The target is a DUF2116 family Zn-ribbon domain-containing protein from Sphingobacteriaceae.

Target sequence: MEKKLCLNCNLPVTGRTDKKFCDDACRSSHHAKLGTADPDYVRQINLRLKRNRKILLSLNPDGKAKVNRKELLARGFDFQCFTGIYKTEKNACYYFCYEMGYLLLEHDYVLLVKKKH

Starting minibinder sequence: GPSGLEKELYQQEFDVYAEEMTQVAREGKGLRERILDLLEQVPVIDVLYMLHDHMKKEGFTEVAEIIREHIEEVERRMNQ

Computed backbone of the complex, before any changes:
Amino acid sequence: MEKKLCLNCNLPVTGRTDKKFCDDACRSSHHAKLGTADPDYVRQINLRLKRNRKILLSLNPDGKAKVNRKELLARGFDFQCFTGIYKTEKNACYYFCYEMGYLLLEHDYVLLVKKKH
Amino acid sequence: GPSGLEKELYQQEFDVYAEEMTQVAREGKGLRERILDLLEQVPVIDVLYMLHDHMKKEGFTEVAEIIREHIEEVERRMNQ
Repeated sequence: MEKKLCLNCNLPVTGRTDKKFCDDACRSSHHAKLGTADPDYVRQINLRLKRNRKILLSLNPDGKAKVNRKELLARGFDFQCFTGIYKTEKNACYYFCYEMGYLLLEHDYVLLVKKKH
Repeated sequence: GPSGLEKELYQQEFDVYAEEMTQVAREGKGLRERILDLLEQVPVIDVLYMLHDHMKKEGFTEVAEIIREHIEEVERRMNQ
């Protein structure tokens, strides 16, 4: 039988076969980290999505805009955070942060778009 | 046929490039090189057709011809 390890500190744990933590402090710390990671992760993603949307709104007030990828990155835009993808019949792939979208173009350009509804 | 959203998105792409090509056409310097650079950025052939029709209707004949040549090249690649 392999030595079981504390889920929090990764040190060996002795006792019942179902013991998962060294003590209550490790169990509390693990659940705090897990709880912080779970709601904090969701909160962090939501914050990034909201920031992305605000950046797109500021750069595309008129519904037609093309920017350089560097301009988005400089404002803190996170290309990994979006709410949806729309792929057209001609295989153009639009990413959306809510109603505000972007299409990656050649030469590091990015087309900014908006859903009307 | 394309969805309403797809048409909206293509129109927004068209609007950007039509404005940029019009500015290049009015400035006149380095016309072919600058128009080809813009055309290479356009990923959807439907938008290229829209740009050709627009520039032809607006009287930018040289730009319209450059777009037509580019469309023919894109269509040639699609058929290979």

None of these binders has been made or assayed, so every structure and binding effect described here is a prediction.

## Candidate 1: L9F

L9, on the binder's first helix, nestles among the target's strand residues Y86, Y94, F96 and V113. With phenylalanine in its place, predicted affinity decreases, and the starting design remains the parent.

The ring keeps those neighbors and also reaches target K115, but binder L5 loses K115 and binder E6 loses its hydrogen bond to target Y86. The extra bulk probably disturbs the surrounding fit.

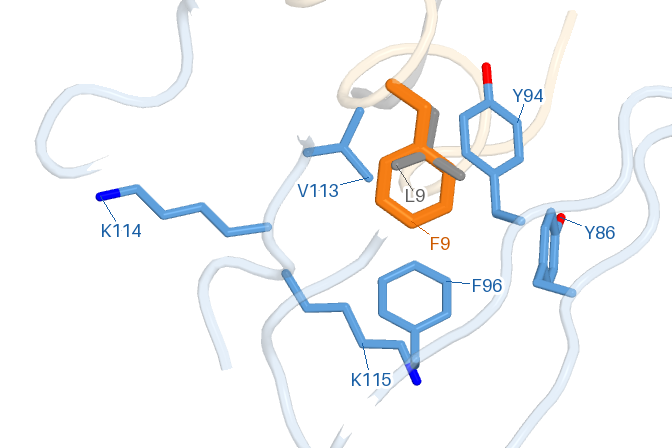
L9F among target Y86, Y94, F96 and V113, with the old side chain in gray, the new one in orange and target residues in blue. Here and below, any dashes link polar atoms that lie close in one sampled model; the text follows the consensus of the predictions, so the two can differ.

## Candidate 2: P2D and L5Q

P2, in the binder's opening loop, only grazes target E89, while L5 on helix 1 rests against target Y86 and K115. Together the substitutions are expected to hurt, and neither is kept.

D2 gains contact with Y86, including a backbone hydrogen bond, but Q5 no longer reaches K115. Binder S3, E6 and E8 also lose hydrogen bonds. A polar amide may suit position 5 poorly, though removing the proline could also unsettle this end of the chain.

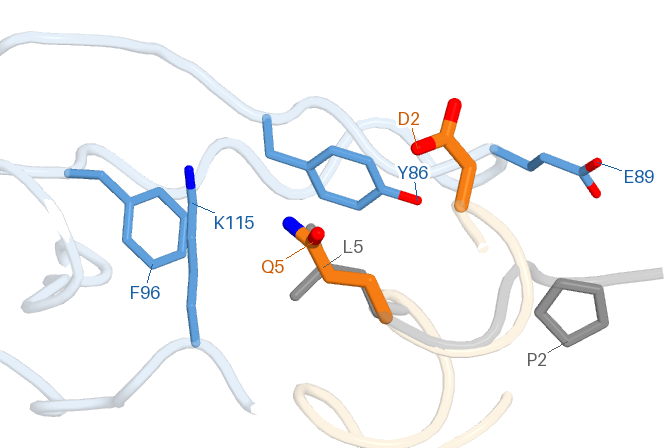
P2D and L5Q with target Y86, E89, F96 and K115.

## Candidate 3: E8L

E8 on helix 1 lies against the target's last residue, K116, and hydrogen-bonds to its backbone. Leucine leaves predicted affinity about the same, so the parent stands.

L8 cannot make that bond, but it lies along target K115 and K116. Nonpolar contact with the lysines may offset the loss.

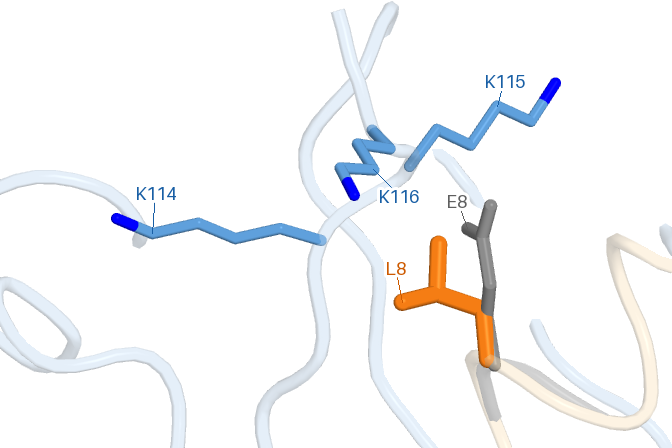
E8L beside target K114, K115 and K116.

## Candidate 4: E8A

The same glutamate, with its hold on target K116, is now trimmed to alanine. Again the predicted effect is neutral, and E8 stays.

A8 has no lasting contact with the target, and binder L5 slips away from target K115. Since even this is tolerated, the simpler reading of both substitutions is that position 8 contributes little.

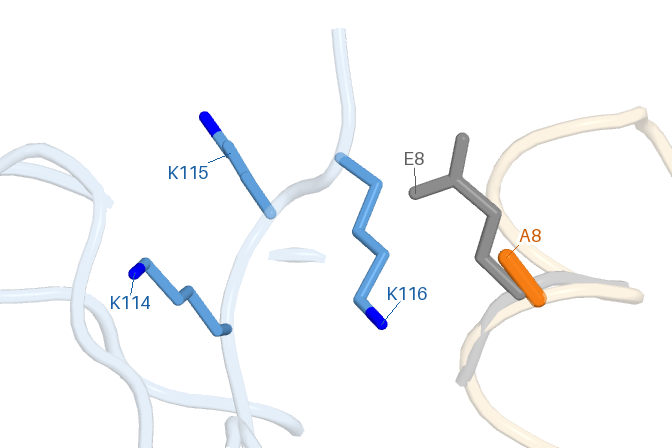
E8A beside target K114, K115 and K116.

## Candidate 5: L5F and Q12M

Both positions are on helix 1. L5 touches target Y86 and K115, while Q12 meets target V113 and hydrogen-bonds to the backbone of K114. Predicted affinity increases, and this candidate becomes the parent.

F5 adds target F96 to its neighbors, and M12 gives up the hydrogen bond to lie against target K64 and V113. Elsewhere, binder D15 forms a salt bridge with target K64, binder Y17 meets target K66, and binder E40 hydrogen-bonds to target H107. Binder E8 and L9 let go of K116 and F96, respectively. Better nonpolar coverage of the target's strands is a plausible cause, but this pair alone cannot tell us which substitution matters.

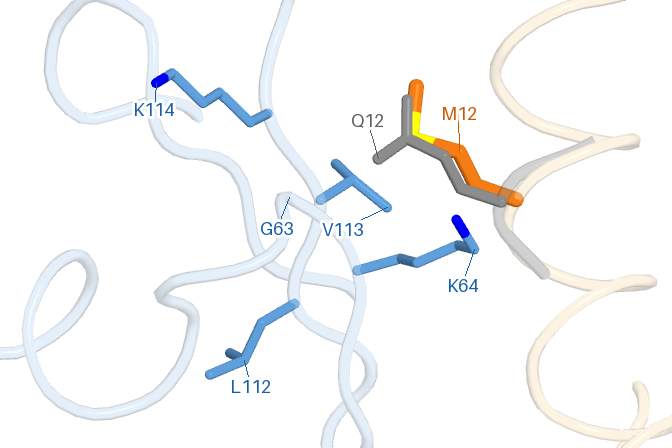
Q12M with target K64, V113 and K114.

## Candidate 6: L38I and I45F

L38 on helix 2 just brushes target K66, and I45 on helix 3 is similarly marginal at target K90. The pair is expected to hurt and is dropped.

Neither new side chain settles on the target, and binder Y17 moves from target K66 to L105. Changing these shapes may alter how the binder's own helices fit together, which would affect the interface indirectly.

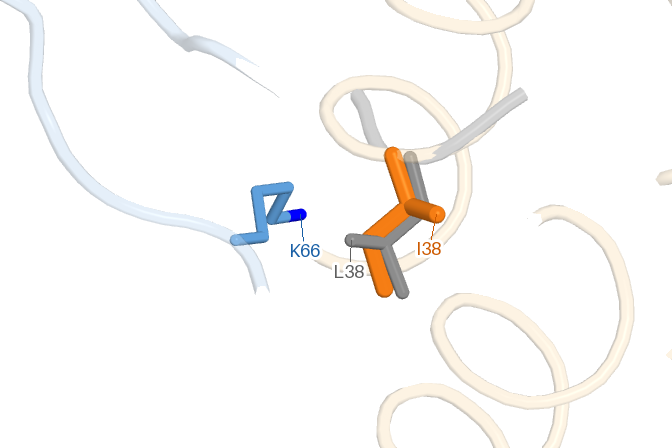
L38I with target K66.

## Candidate 7: E6N and E40G

E6 on helix 1 lies against target Y86, T88 and E89, hydrogen-bonding to Y86 and to the backbone of E89 despite that residue's like charge. E40 on helix 2 hydrogen-bonds to target H107. With both replaced, predicted affinity decreases, so the parent keeps its glutamates.

N6 retains the bond to Y86 and removes the repulsion, but loses the backbone bond. G40 leaves H107 and only skims target E106. New contacts between binder Y10 and target K90 apparently do not compensate. Either lost bond could matter, as could glycine's tendency to loosen a helix.

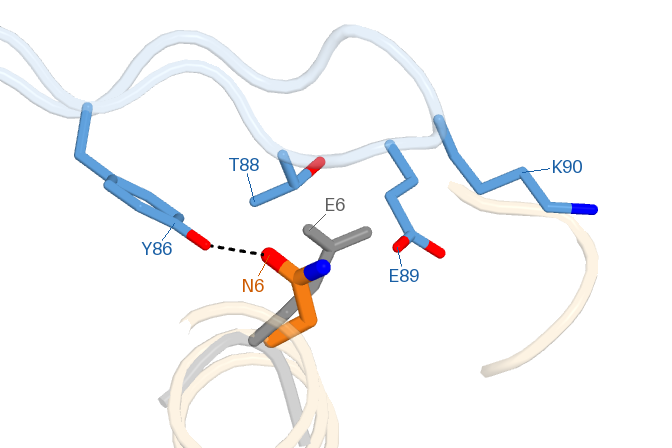
E6N with target Y86, T88, E89 and K90.

## Candidate 8: E6R and V16I

E6 again starts from its place against target Y86, T88 and E89. V16, farther along helix 1, fits against target K64, A65 and L111. Predicted affinity decreases sharply, and the parent is unchanged.

The binder cannot be placed reliably on the target, so there are no new contacts to interpret. Arginine might seem a natural partner for E89, but it cannot accept hydrogen bonds as glutamate does, and isoleucine may overfill the valine's site. Both explanations are conjecture.

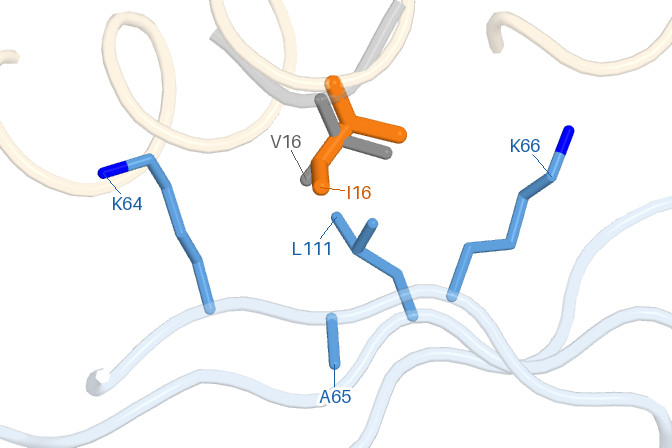
V16I with target K64, A65, K66 and L111.

## Candidate 9: Y17F and T61P

Y17 on helix 1 leans on target K66, whereas T61 on helix 4 makes no persistent contact with the target. This combination is expected to help, and both substitutions pass into the new parent.

F17 still meets K66, P61 stays clear of the target, and binder Q41 gains contact with target H107. The tyrosine hydroxyl appears dispensable. Its removal may let the ring sit more comfortably, or proline may stiffen the binder locally, but the contacts do not settle the question.

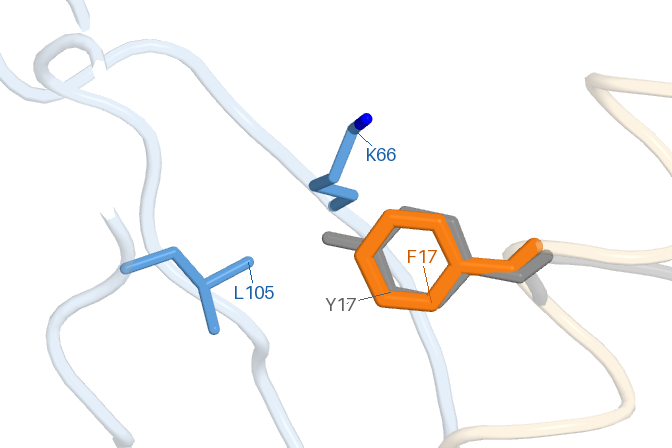
Y17F beside target K66 and L105.

## Candidate 10: F5L

F5, which touches target Y86, F96 and K115, goes back to the original leucine. Predicted affinity holds roughly steady, and the parent retains F5.

L5 keeps Y86 and K115 but misses F96. Binder E8 regains target K116, while binder E13 loses a hydrogen bond that it makes to target Y94 in the parent. Either hydrophobic side chain seems adequate here, which points toward Q12M as the main source of the gain in candidate 5.

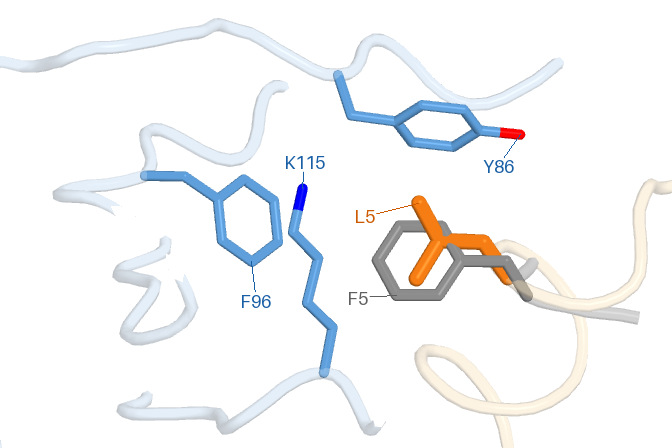
F5L with target Y86, F96 and K115.

## Candidate 11: F17L

Here leucine replaces the helix 1 ring that rests on target K66. The substitution is expected to hurt, so F17 stays.

L17 hardly reaches K66. Binder Q41 trades target H107 for L105, and the bond from binder E13 to target Y94 disappears. Tyrosine and phenylalanine can both lay a broad face along the lysine, and leucine probably lacks the reach and flatness to do so.

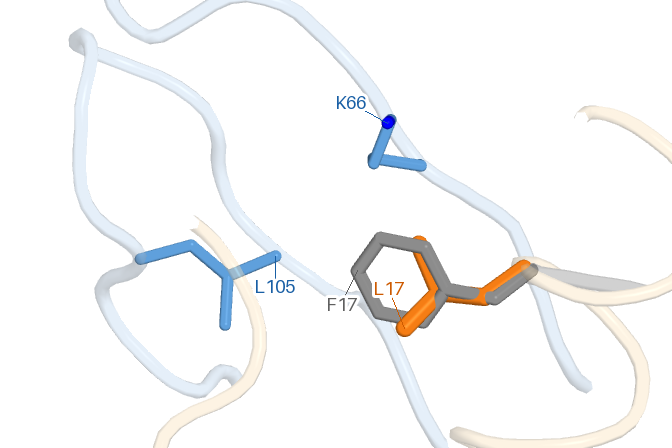
F17L beside target K66 and L105.

## Candidate 12: L9I and D37G

In the parent, L9 sits against target Y86, Y94 and V113, and D37 on helix 2 hydrogen-bonds to target H107. The result is a large decrease in predicted affinity, and both substitutions are discarded.

I9 keeps the tyrosines but loses V113. G37 is left at the fringe of H107, binder E40 and Q41 no longer press against that histidine, and binder P43 slides from target L105 to L103. Branching near the backbone may fit position 9 badly, while glycine may loosen helix 2. Their shares of the damage cannot be separated.

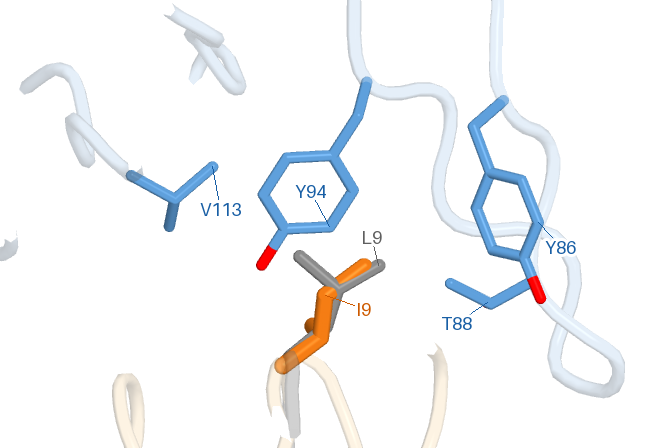
L9I among target Y86, T88, Y94 and V113.

## Candidate 13: M12K and P43M

M12 lies against target K64 and V113, and P43, in the loop after helix 2, rests on target L105. These substitutions are expected to hurt badly, and the parent stands.

The binder shifts its pose, and neither new side chain finds a stable partner. The salt bridge from binder D15 to target K64 is lost, as are the links from binder E13 and Q41 to target Y94 and H107. K12 would bring a positive charge close to K64, and losing proline may reshape the loop. Either could displace the binder.

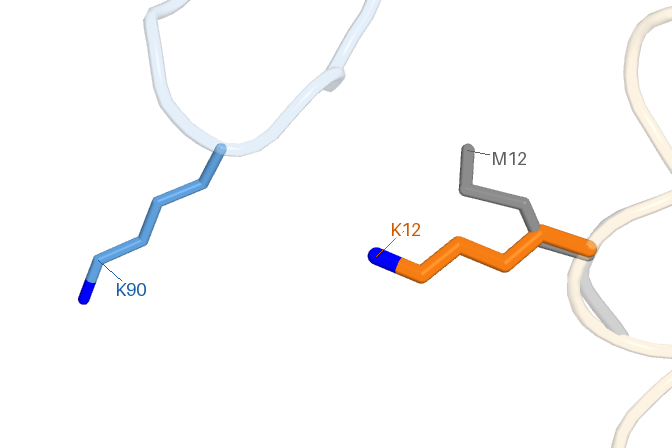
M12K, with the old binder laid onto the new pose and target K90 drawn.

## Candidate 14: E13M

E13, in the middle of helix 1, hydrogen-bonds to target Y94 and touches target L111. With methionine here, predicted affinity increases, and the substitution is carried forward.

M13 keeps the contact with L111 and gives up the hydrogen bond, so no new contact explains the gain. A likely reason is that this largely nonpolar patch suits an uncharged side chain: stripping water from a carboxylate may cost more than its hydrogen bond repays.

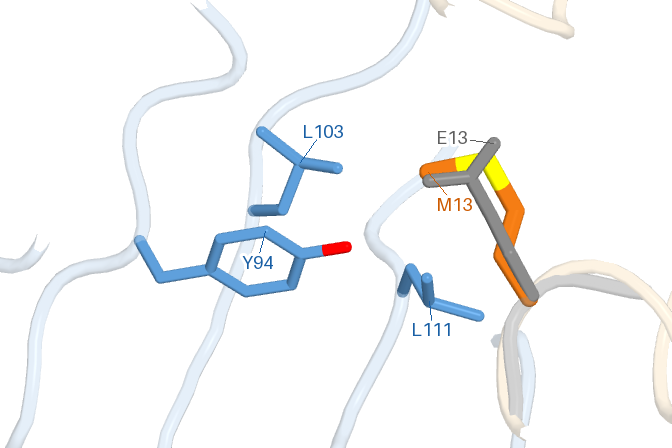
E13M with target Y94, L103 and L111.

## Candidate 15: S3T

S3, in the binder's opening loop, hydrogen-bonds to target Y86. Threonine makes no appreciable difference to predicted affinity, and the parent keeps serine.

T3 still has a hydroxyl but does not engage the target consistently. The serine's bond is probably worth little, as is common near a flexible chain end where water competes.

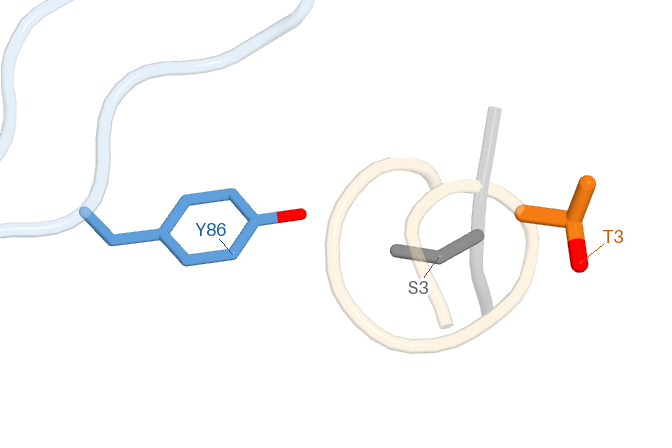
S3T beside target Y86.

## Candidate 16: E40K and P43S

E40 on helix 2 touches and hydrogen-bonds to target H107, while P43 in the following loop covers target L105. Predicted affinity decreases, and neither substitution is adopted.

K40 and S43 make only glancing contact with target E106 and A92, respectively, and binder Q41 loses H107. The loss of a hydrogen-bond acceptor, of a rigid nonpolar ring, or of both could account for the result.

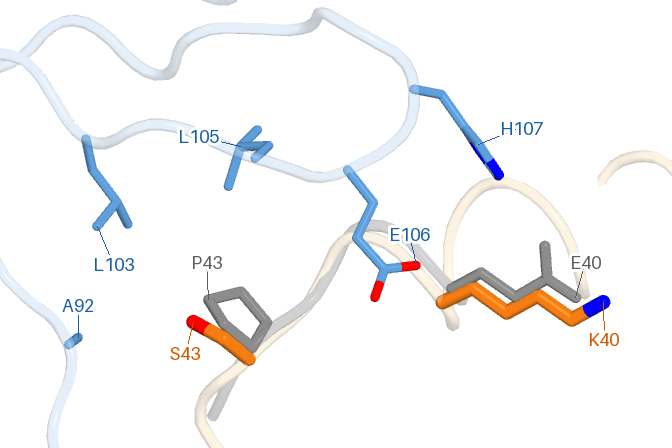
E40K and P43S with target A92, L105, E106 and H107.

## The resulting design

The best design is candidate 14, which carries L5F, Q12M, E13M, Y17F and T61P. Its predicted affinity is far higher than that of the starting binder, and its interface is modelled with confidence.

Final sequence: GPSGFEKELYQMMFDVFAEEMTQVAREGKGLRERILDLLEQVPVIDVLYMLHDHMKKEGFPEVAEIIREHIEEVERRMNQ

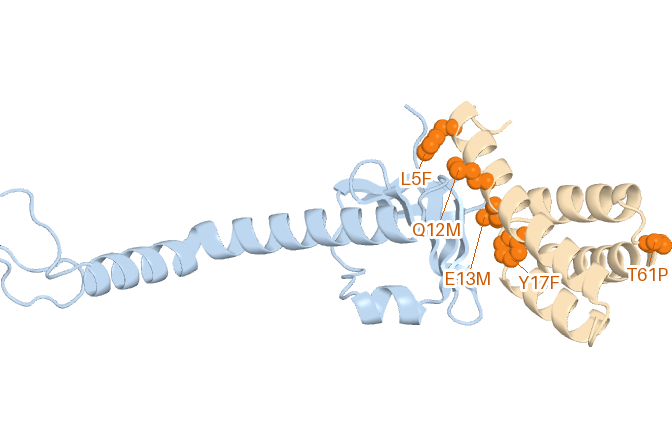
The whole final complex, with the target in pale blue, the binder in pale orange and the side chains that differ from the start as orange spheres.

## What this target wants

The predictions favor a first helix that lays a nonpolar face across the target's strands, over Y86, Y94, F96, L111 and V113. On the binder, that means leucine or phenylalanine at 5, leucine at 9, methionine at 13 and probably at 12, and an aromatic ring at 17, where phenylalanine meets target K66 and L105. Valine is the safer choice at 16, although its only replacement came paired with another substitution.

Polar contacts border this face. Binder E6 and Y10 hydrogen-bond to target Y86 and T88, and binder D15, E20 and D46 form salt bridges with target K64, K66 and K90, respectively. Of these binder residues, only E6 was varied. The predictions also favor keeping binder D37 and E40 beside target H107, and binder P43 on target L105, though that evidence comes entirely from paired substitutions. Binder positions 3 and 8 appear tolerant.

The clearest things to avoid in the binder are phenylalanine at 9 and leucine at 17, each of which lowers predicted affinity on its own. With less certainty, the predictions argue against a polar residue at 5, replacing E6, isoleucine at 9 or 16, a positive charge at 12, glycine in helix 2, reshaping L38 and I45, and removing the proline at 43.